# A nanobody against a Death-on-curing family protein

The surface covered by this nanobody brings together both ends of its target, a Death-on-curing family protein from Gammaproteobacteria. It includes the amino-terminal loop, a short strand near the carboxyl terminus with its flanking helix and loop, and several residues from the middle of the chain. All structures and outcomes described here are model predictions, and none has been tested by experiment.

Target sequence: MDMRKIKMLTIEEVIKIHDDILNNSGGLAGLSLYKSLEAALNRAENYSFYEEVNDLFEIASIYCIAIAQGHLFNDGNKRTAFSVMYNFLEINGYELEAKSKIIVDVMLKVAEKKLTKKELSKWIKENVLTKIIRKQIIQ

Starting nanobody: QVQLVESGGGLVQPGGRLRLSCAASGFTSDIYLMQWYRQSPGTERELVAAIIPANGKADYGDSVKGRFTISRDNAKTTVYLEMNSLKPEDTATYYCSADVGSGQYWGRGTQVTVSS

In silico complex, binder last:
Amino acid sequence: MDMRKIKMLTIEEVIKIHDDILNNSGGLAGLSLYKSLEAALNRAENYSFYEEVNDLFEIASIYCIAIAQGHLFNDGNKRTAFSVMYNFLEINGYELEAKSKIIVDVMLKVAEKKLTKKELSKWIKENVLTKIIRKQIIQ
Amino acid sequence: QVQLVESGGGLVQPGGRLRLSCAASGFTSDIYLMQWYRQSPGTERELVAAIIPANGKADYGDSVKGRFTISRDNAKTTVYLEMNSLKPEDTATYYCSADVGSGQYWGRGTQVTVSS
Repeated sequence: MDMRKIKMLTIEEVIKIHDDILNNSGGLAGLSLYKSLEAALNRAENYSFYEEVNDLFEIASIYCIAIAQGHLFNDGNKRTAFSVMYNFLEINGYELEAKSKIIVDVMLKVAEKKLTKKELSKWIKENVLTKIIRKQIIQ
Repeated sequence: QVQLVESGGGLVQPGGRLRLSCAASGFTSDIYLMQWYRQSPGTERELVAAIIPANGKADYGDSVKGRFTISRDNAKTTVYLEMNSLKPEDTATYYCSADVGSGQYWGRGTQVTVSS
């Protein structure tokens, strides 16, 4: 048996994802939002650690929910939450693939607290593809 | 106790067909990915095919696309590799693998030999 460690995004990577989204949106509300984003990541990491969550798709859900429902919620938070979740799955060998309309509907439900962690995790499991050539991210 | 047991390997002629099976038992965690790898002496292990048990979606290595089909039977916790149009280059030990998020489990392998 070969042990594989789940790869986590760093706060710097998450901030870069968020900044890329904001650059297309404009604005200077970054510092308060960055603190809110960091707090959301810390909550997700603490929850996963103390609950001993080893389920890759449940970890993805925890990060997505924490960011989408963050203290300073807005439309940018939904896009950041999805992008963080997407990138977390990708560095772990999975590509989330769904129609844009479905993604928007799911993320709206997440932001409105109408989708639980387990329901989101199930949706993720049903909509990922494996990237068979993808072997280096874990190195 | 976790077990992956491959079967169905053998000797076939070029152009022939084989069906490999991989039965999984003893898993207490969800299996997120079932995979077939292969390895010839002196080479690195090559990922051949993968399937996601939760949704049945599959992907294949370029050298086997169109010839091999991976499928699942969740009721039996078993995956299959249907190998058609076999070539001598497909000769290898074929290994089943199960990914549970934190690691991969491996079977002992089954030999496939494609020769005239």

Numbering runs sequentially along each chain and follows no antibody scheme. At the start, the binder's CDR1 and CDR2 loops lie against the target's Asp55, Phe57 and the stretch from Lys125 to Ile132, while CDR3 follows the target from Met1 to Arg4. Every mutation is in the binder, and each design is built on, and compared with, the best design so far.

## The strand and the amino-terminal loop

With leucine in place of Ile52 in CDR2 and aspartate in place of Tyr105 in CDR3, the first design ranks lower. The original residues pack against the target's Val128 and Leu129, and Met1, respectively. The variant has no reliable pose, so the responsible mutation cannot be identified.

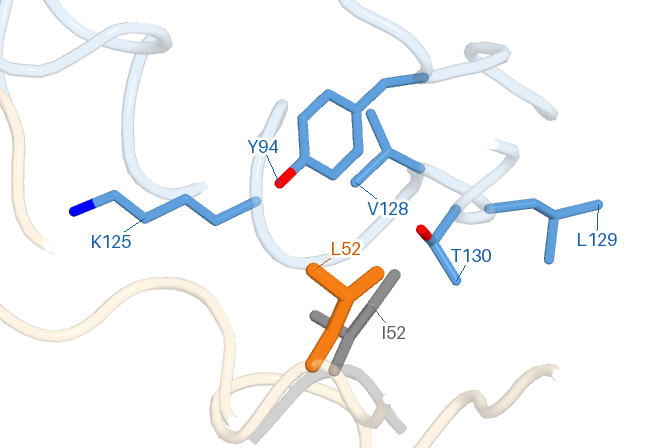
Leucine in place of Ile52 near the target's Val128 and Leu129, with the old side chain gray, the new one orange and target residues blue. Only one of the repeated predictions is pictured each time, with dashes for its possible hydrogen bonds; the text goes by what most predictions agree on, which may be fewer bonds.

Asparagine in place of Leu33, in CDR1, ranks far higher and becomes the best design so far. Leucine only rests against the target's Thr130. In a shifted pose, asparagine hydrogen-bonds to that residue and to the backbone of Val128 and Thr130, and packs against Leu129. Its amide can both donate and accept hydrogen bonds, which probably suits the exposed edge of a strand.

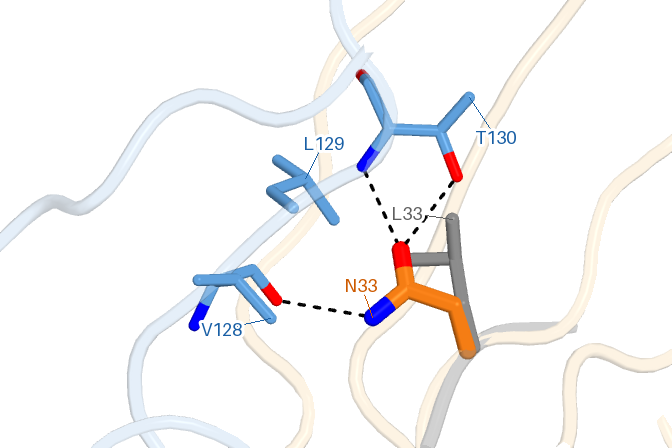
Asparagine in place of Leu33 beside the target's Val128, Leu129 and Thr130, with the old binder laid onto the new pose.

Arginine in place of Ser102, in CDR3, ranks about the same and is not kept. The backbone hydrogen bond to the target's Arg4 persists, while packing moves from Asn54 to Met1 and Met3. The binder's Tyr32 loses more contacts than it gains, which may offset any benefit.

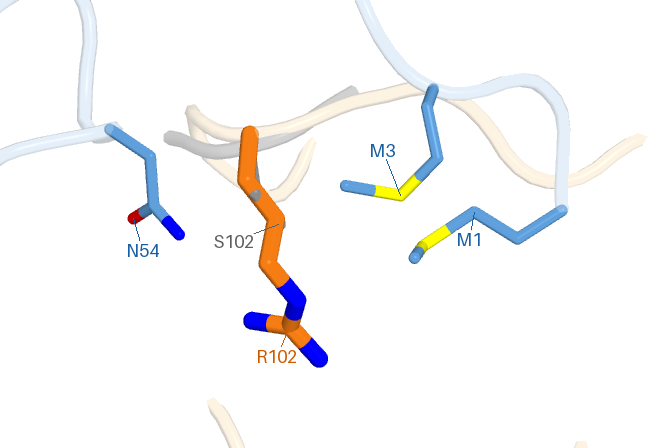
Arginine in place of Ser102, with the target's Met1, Met3 and Asn54.

When arginine replaces both Ser102 and Gly103, the design ranks higher, and both mutations are carried forward. Arg102 lies against the target's Met3, Ile6 and Asn54, and Arg103 packs against Met1 and Met3, which glycine hardly reaches. The binder's Asp99 also regains a salt bridge to the target's Arg4. Since Arg102 alone makes no difference, the gain appears to depend on Arg103, whose long aliphatic stem may suit the methionines.

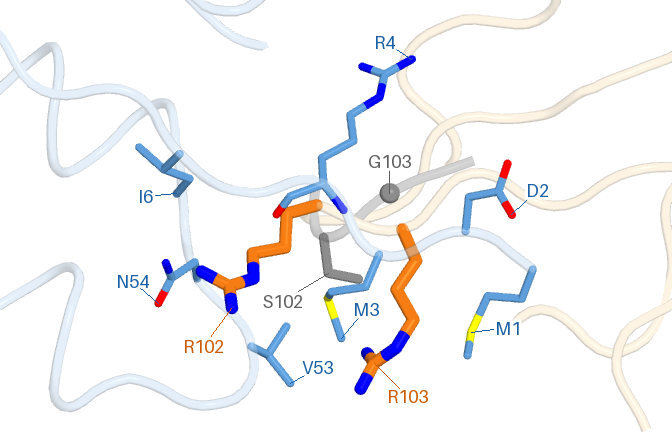
Arginine in place of Ser102 and Gly103, along the target's Met1 to Arg4, Ile6, Val53 and Asn54.

## CDR1 and CDR2 along the strand

Threonine in place of Ala50, in CDR2, ranks lower. It keeps alanine's contact with the target's Leu129 and adds packing and a hydrogen bond to Thr130, while the binder's Ala54 loses contact with the target's Glu126. These changes do not clearly explain the result, and they show that an extra hydrogen bond need not help.

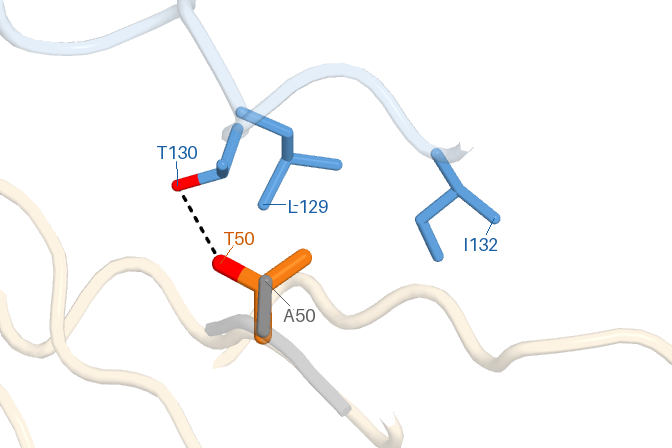
Threonine in place of Ala50, with the target's Leu129, Thr130 and Ile132.

A design with tryptophan in place of Asp59 and lysine in place of Gln104 ranks far lower, and its pose is uncertain. Asp59, in CDR2, had packed against the target's Ile132 and formed a salt bridge with Arg134, which tryptophan cannot do. Gln104, in CDR3, had bonded to the target's Asp2 through its backbone. The lost charge pair is a plausible cause, though it is not isolated.

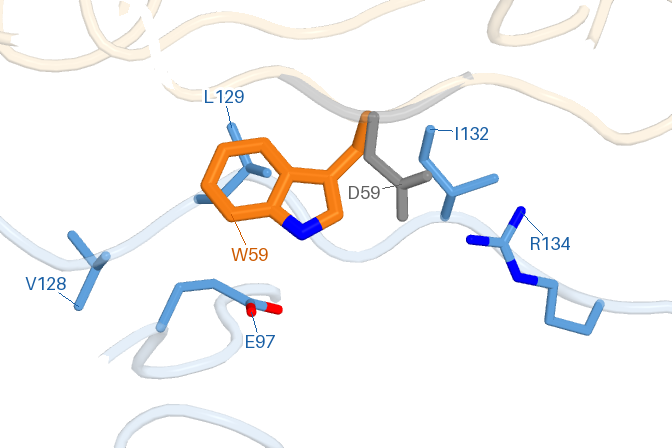
Tryptophan in place of Asp59, laid onto the earlier pose near the target's Ile132 and Arg134.

Serine in place of Asn33, together with leucine in place of Tyr105, ranks far lower. Leu105 still touches the target's Met1, but the pose shifts and Ser33 merely contacts the target's Tyr94, with none of asparagine's bonds to the strand. Serine may be too short to make them.

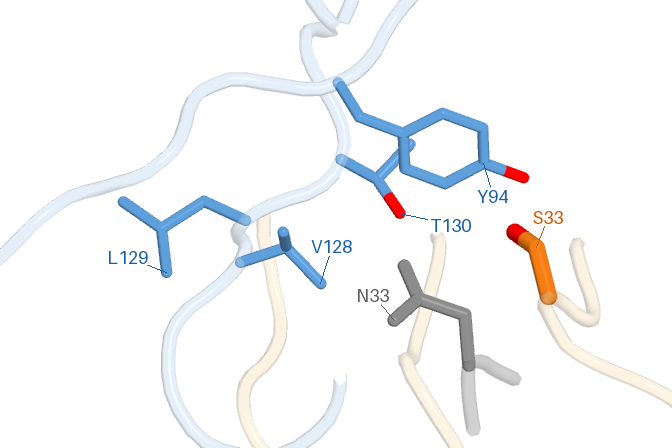
Serine in place of Asn33, with the target's Tyr94, Val128, Leu129 and Thr130.

Putting leucine in place of Asp30, in CDR1, and threonine in place of Ile51, in CDR2, gives a design that ranks far lower and cannot be placed reliably. The original residues only graze the target's Lys125 and Leu129, respectively, so the contacts offer no explanation.

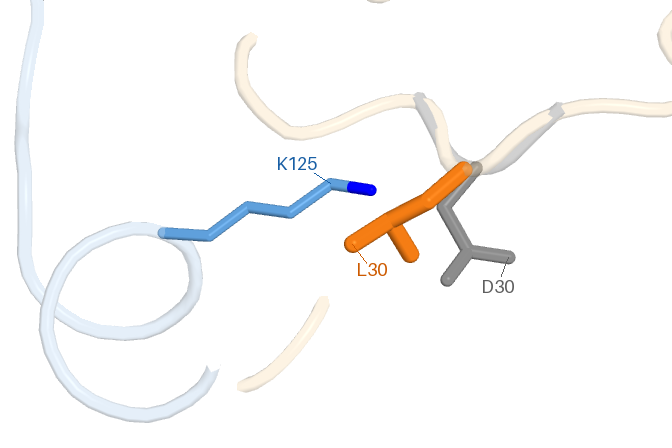
Leucine in place of Asp30, laid onto the earlier pose near the target's Lys125.

With aspartate in place of both Ile52 and Arg102, the design ranks far lower, without a dependable pose. Ile52 had covered the target's Asn127 to Leu129, and Arg102 had lain against Met3, Ile6 and Asn54. Burying a carboxylate at either site could be costly.

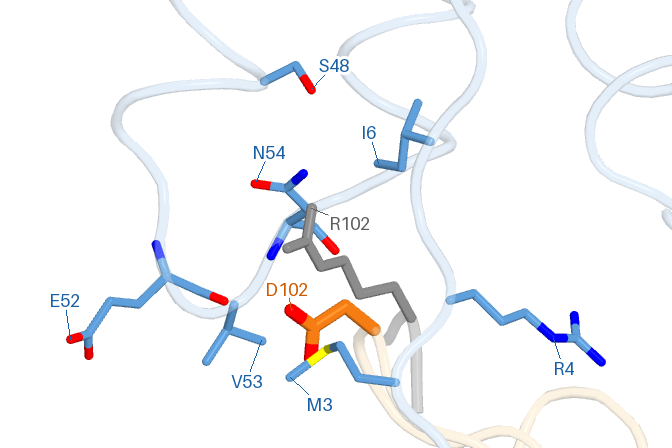
Aspartate in place of Arg102, laid onto the earlier pose near the target's Met3, Arg4, Ile6 and Asn54.

Leucine in place of Asn33, a return to the starting residue, ranks far lower. The pose shifts, the hydrogen bonds to the strand give way to simple packing on the target's Thr130, and the binder's Gln35 loses its own bond to that threonine. This single mutation supports the inference that the amide holds the binder in register.

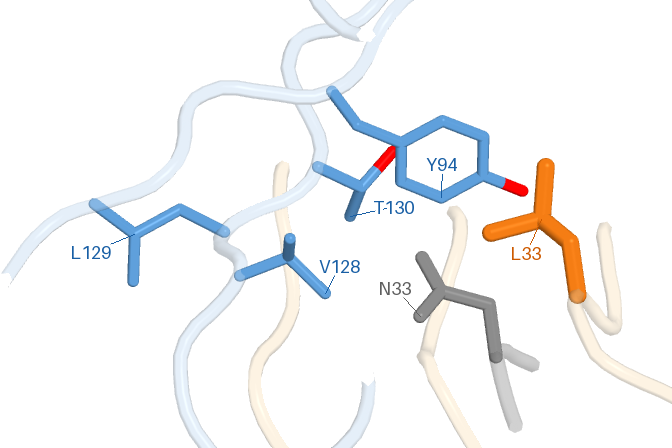
Leucine in place of Asn33, with the target's Tyr94, Val128, Leu129 and Thr130.

## CDR3 and CDR1 across the two termini

Serine in place of Arg103 ranks lower. It touches the target's Met1 but no longer Met3, and farther away the binder's Asn33 loses its bond to the backbone of the target's Val128. As with glycine, a short residue here seems to leave the methionines poorly covered.

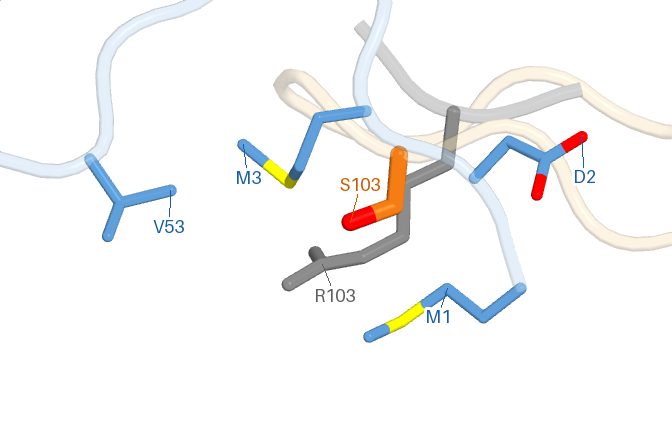
Serine in place of Arg103, with the target's Met1, Asp2, Met3 and Val53.

The design carrying histidine in place of Tyr32 and isoleucine in place of Asn33 ranks far lower. In a shifted pose, His32 leaves the target's Tyr94 and Lys125 and bonds to Asp55 and the backbone of Leu56. Ile33, like leucine, only packs against the target's Thr130. Losing the amide could account for the fall, leaving histidine's effect unknown.

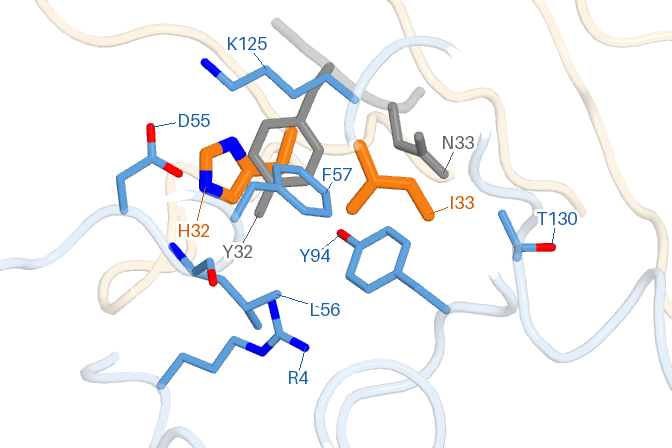
Histidine in place of Tyr32 and isoleucine in place of Asn33, near the target's Asp55, Leu56, Phe57, Tyr94 and Thr130.

Lysine in place of Gly101 and leucine in place of Arg102 leave the ranking essentially unchanged and are not adopted. Glycine only brushes the target's Asn54, and lysine finds no lasting partner. Leu102 preserves the backbone bond to the target's Arg4 and the packing on Ile6 and Asn54, suggesting that this position needs no positive charge.

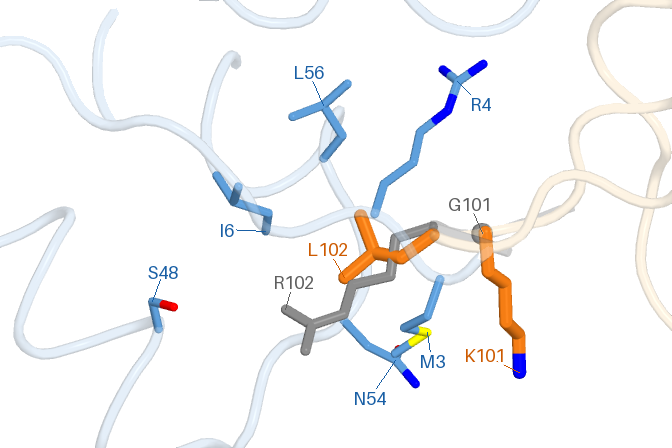
Leucine in place of Arg102 and lysine in place of Gly101, near the target's Arg4, Ile6 and Asn54.

Combining methionine in place of Asn33 with asparagine in place of Arg103 ranks far lower and yields no trustworthy pose. Methionine cannot reproduce the amide's bonds to the strand, and asparagine has less reach toward the target's Met1 and Met3. Both changes may contribute.

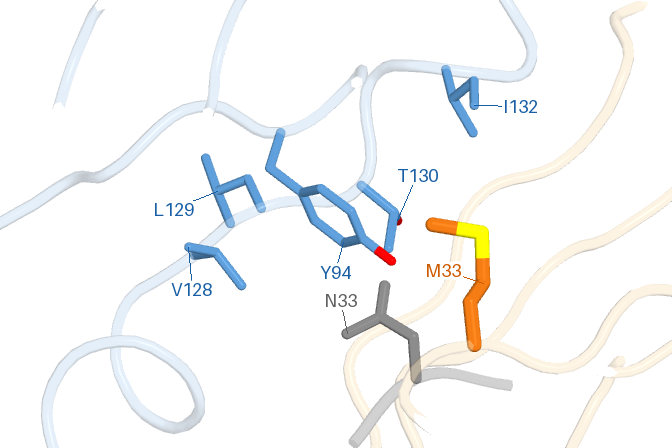
Methionine in place of Asn33, laid onto the earlier pose near the target's Val128, Leu129 and Thr130.

## Around Glu97, Tyr94 and Lys125 of the target

With tyrosine in place of Lys57, in CDR2, and glutamine in place of Arg102, the design ranks about level and is set aside. Tyr57 trades a salt bridge to the target's Glu97 for added packing on Leu129. Gln102 keeps the backbone bond to the target's Arg4 and also bonds to the backbone of Leu56, while the binder's Asp99 loses its salt bridge. Gains and losses may cancel.

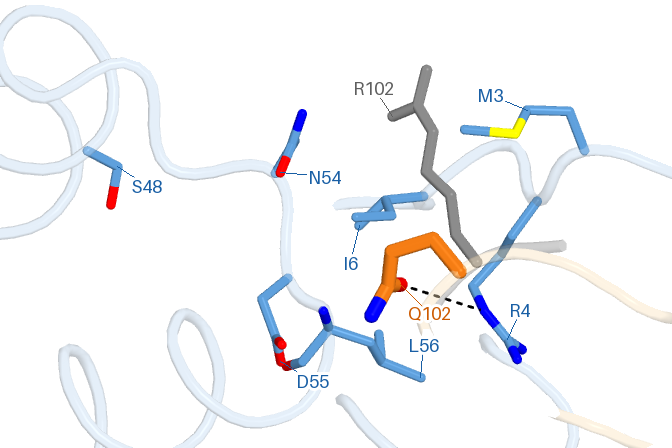
Glutamine in place of Arg102, with the target's Arg4, Asn54, Asp55 and Leu56.

Threonine in place of Asp30 and valine in place of Tyr32 also rank about the same, and neither is retained. Thr30 makes no steady contact. Val32 still packs against the target's Phe57 and Lys125 but gives up tyrosine's contacts with Tyr94, so the aromatic ring appears dispensable.

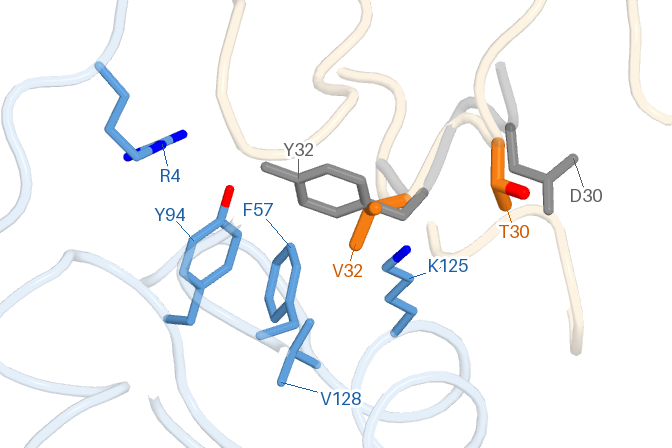
Valine in place of Tyr32 and threonine in place of Asp30, near the target's Phe57, Tyr94 and Lys125.

Leucine in place of Asp30, now with phenylalanine in place of Ile52, ranks far lower, and the pose is unresolved. The ring may crowd the target's Asn127 to Leu129, where isoleucine fits. However, both designs containing Leu30 rank far lower, so phenylalanine cannot be singled out.

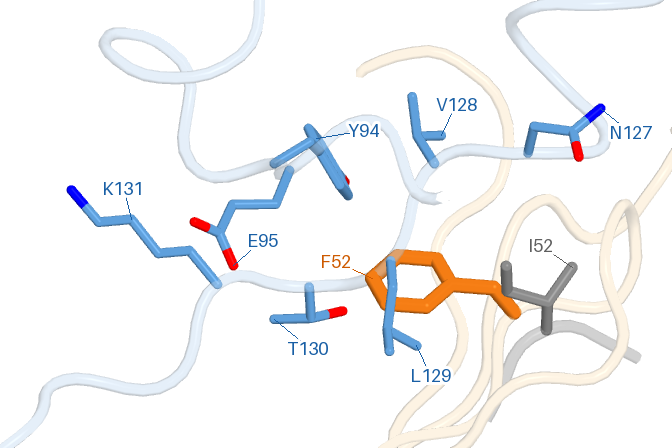
Phenylalanine in place of Ile52, laid onto the earlier pose near the target's Asn127, Val128 and Leu129.

Asparagine in place of both Tyr32 and Ile52 ranks higher, and the pair is kept. Asn32 retains the packing on the target's Phe57 and Lys125 and the hydrogen bond to Tyr94. Asn52 exchanges isoleucine's packing for hydrogen bonds to the backbone of the target's Lys125, Glu126 and Val128, where a helix gives way to the strand. The binder's Arg102 also gains a salt bridge to the target's Asp55. A neutral amide plausibly satisfies the exposed backbone, although neither mutation is tested alone.

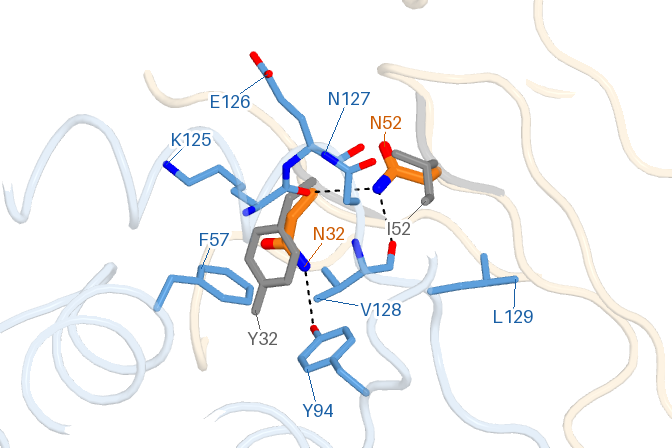
Asparagine in place of Tyr32 and Ile52, with the target's Phe57, Tyr94 and Lys125 to Leu129.

## The interface as a whole

This last design is the best overall, ranking far higher than the start, with a confidently predicted interface. It carries Asn32, Asn33, Asn52, Arg102 and Arg103.

Final nanobody: QVQLVESGGGLVQPGGRLRLSCAASGFTSDINNMQWYRQSPGTERELVAAINPANGKADYGDSVKGRFTISRDNAKTTVYLEMNSLKPEDTATYYCSADVGRRQYWGRGTQVTVSS

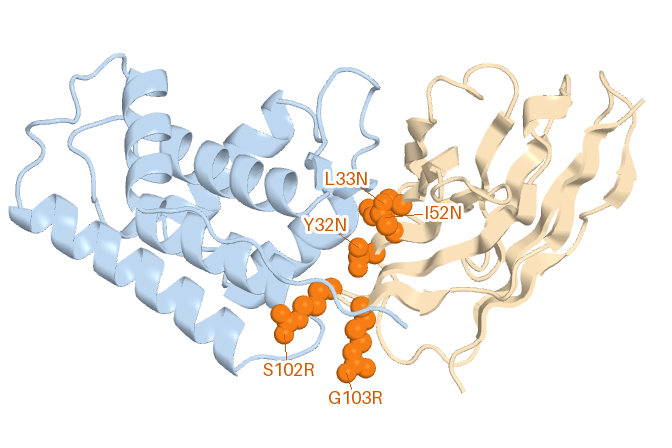
The final complex, with the target pale blue, the binder pale orange and side chains that differ from the start shown as orange spheres.

The predictions favor a binder that meets the target's backbone from Lys125 to Thr130 with neutral amides. The evidence is strongest for asparagine at binder position 33, supported by Gln35 on the target's Thr130. Asparagines at binder positions 32 and 52 are favored as a pair. In CDR3, the predictions favor a long side chain such as arginine at 103, over the target's Met1 and Met3, and backbone bonds from 102 and 104 to the target's Arg4 and Asp2. The side chain at 102 can vary among arginine, leucine and glutamine. The binder's Asp59 and Asp99 supply predicted salt bridges to the target's Arg134 and Arg4.

The predictions disfavor hydrophobic or shortened side chains at binder position 33, small residues at 103 and threonine at 50. Leucine at 30, tryptophan at 59, aspartate at 102, and leucine, aspartate or phenylalanine at 52 also warrant caution, though each appears only alongside another mutation.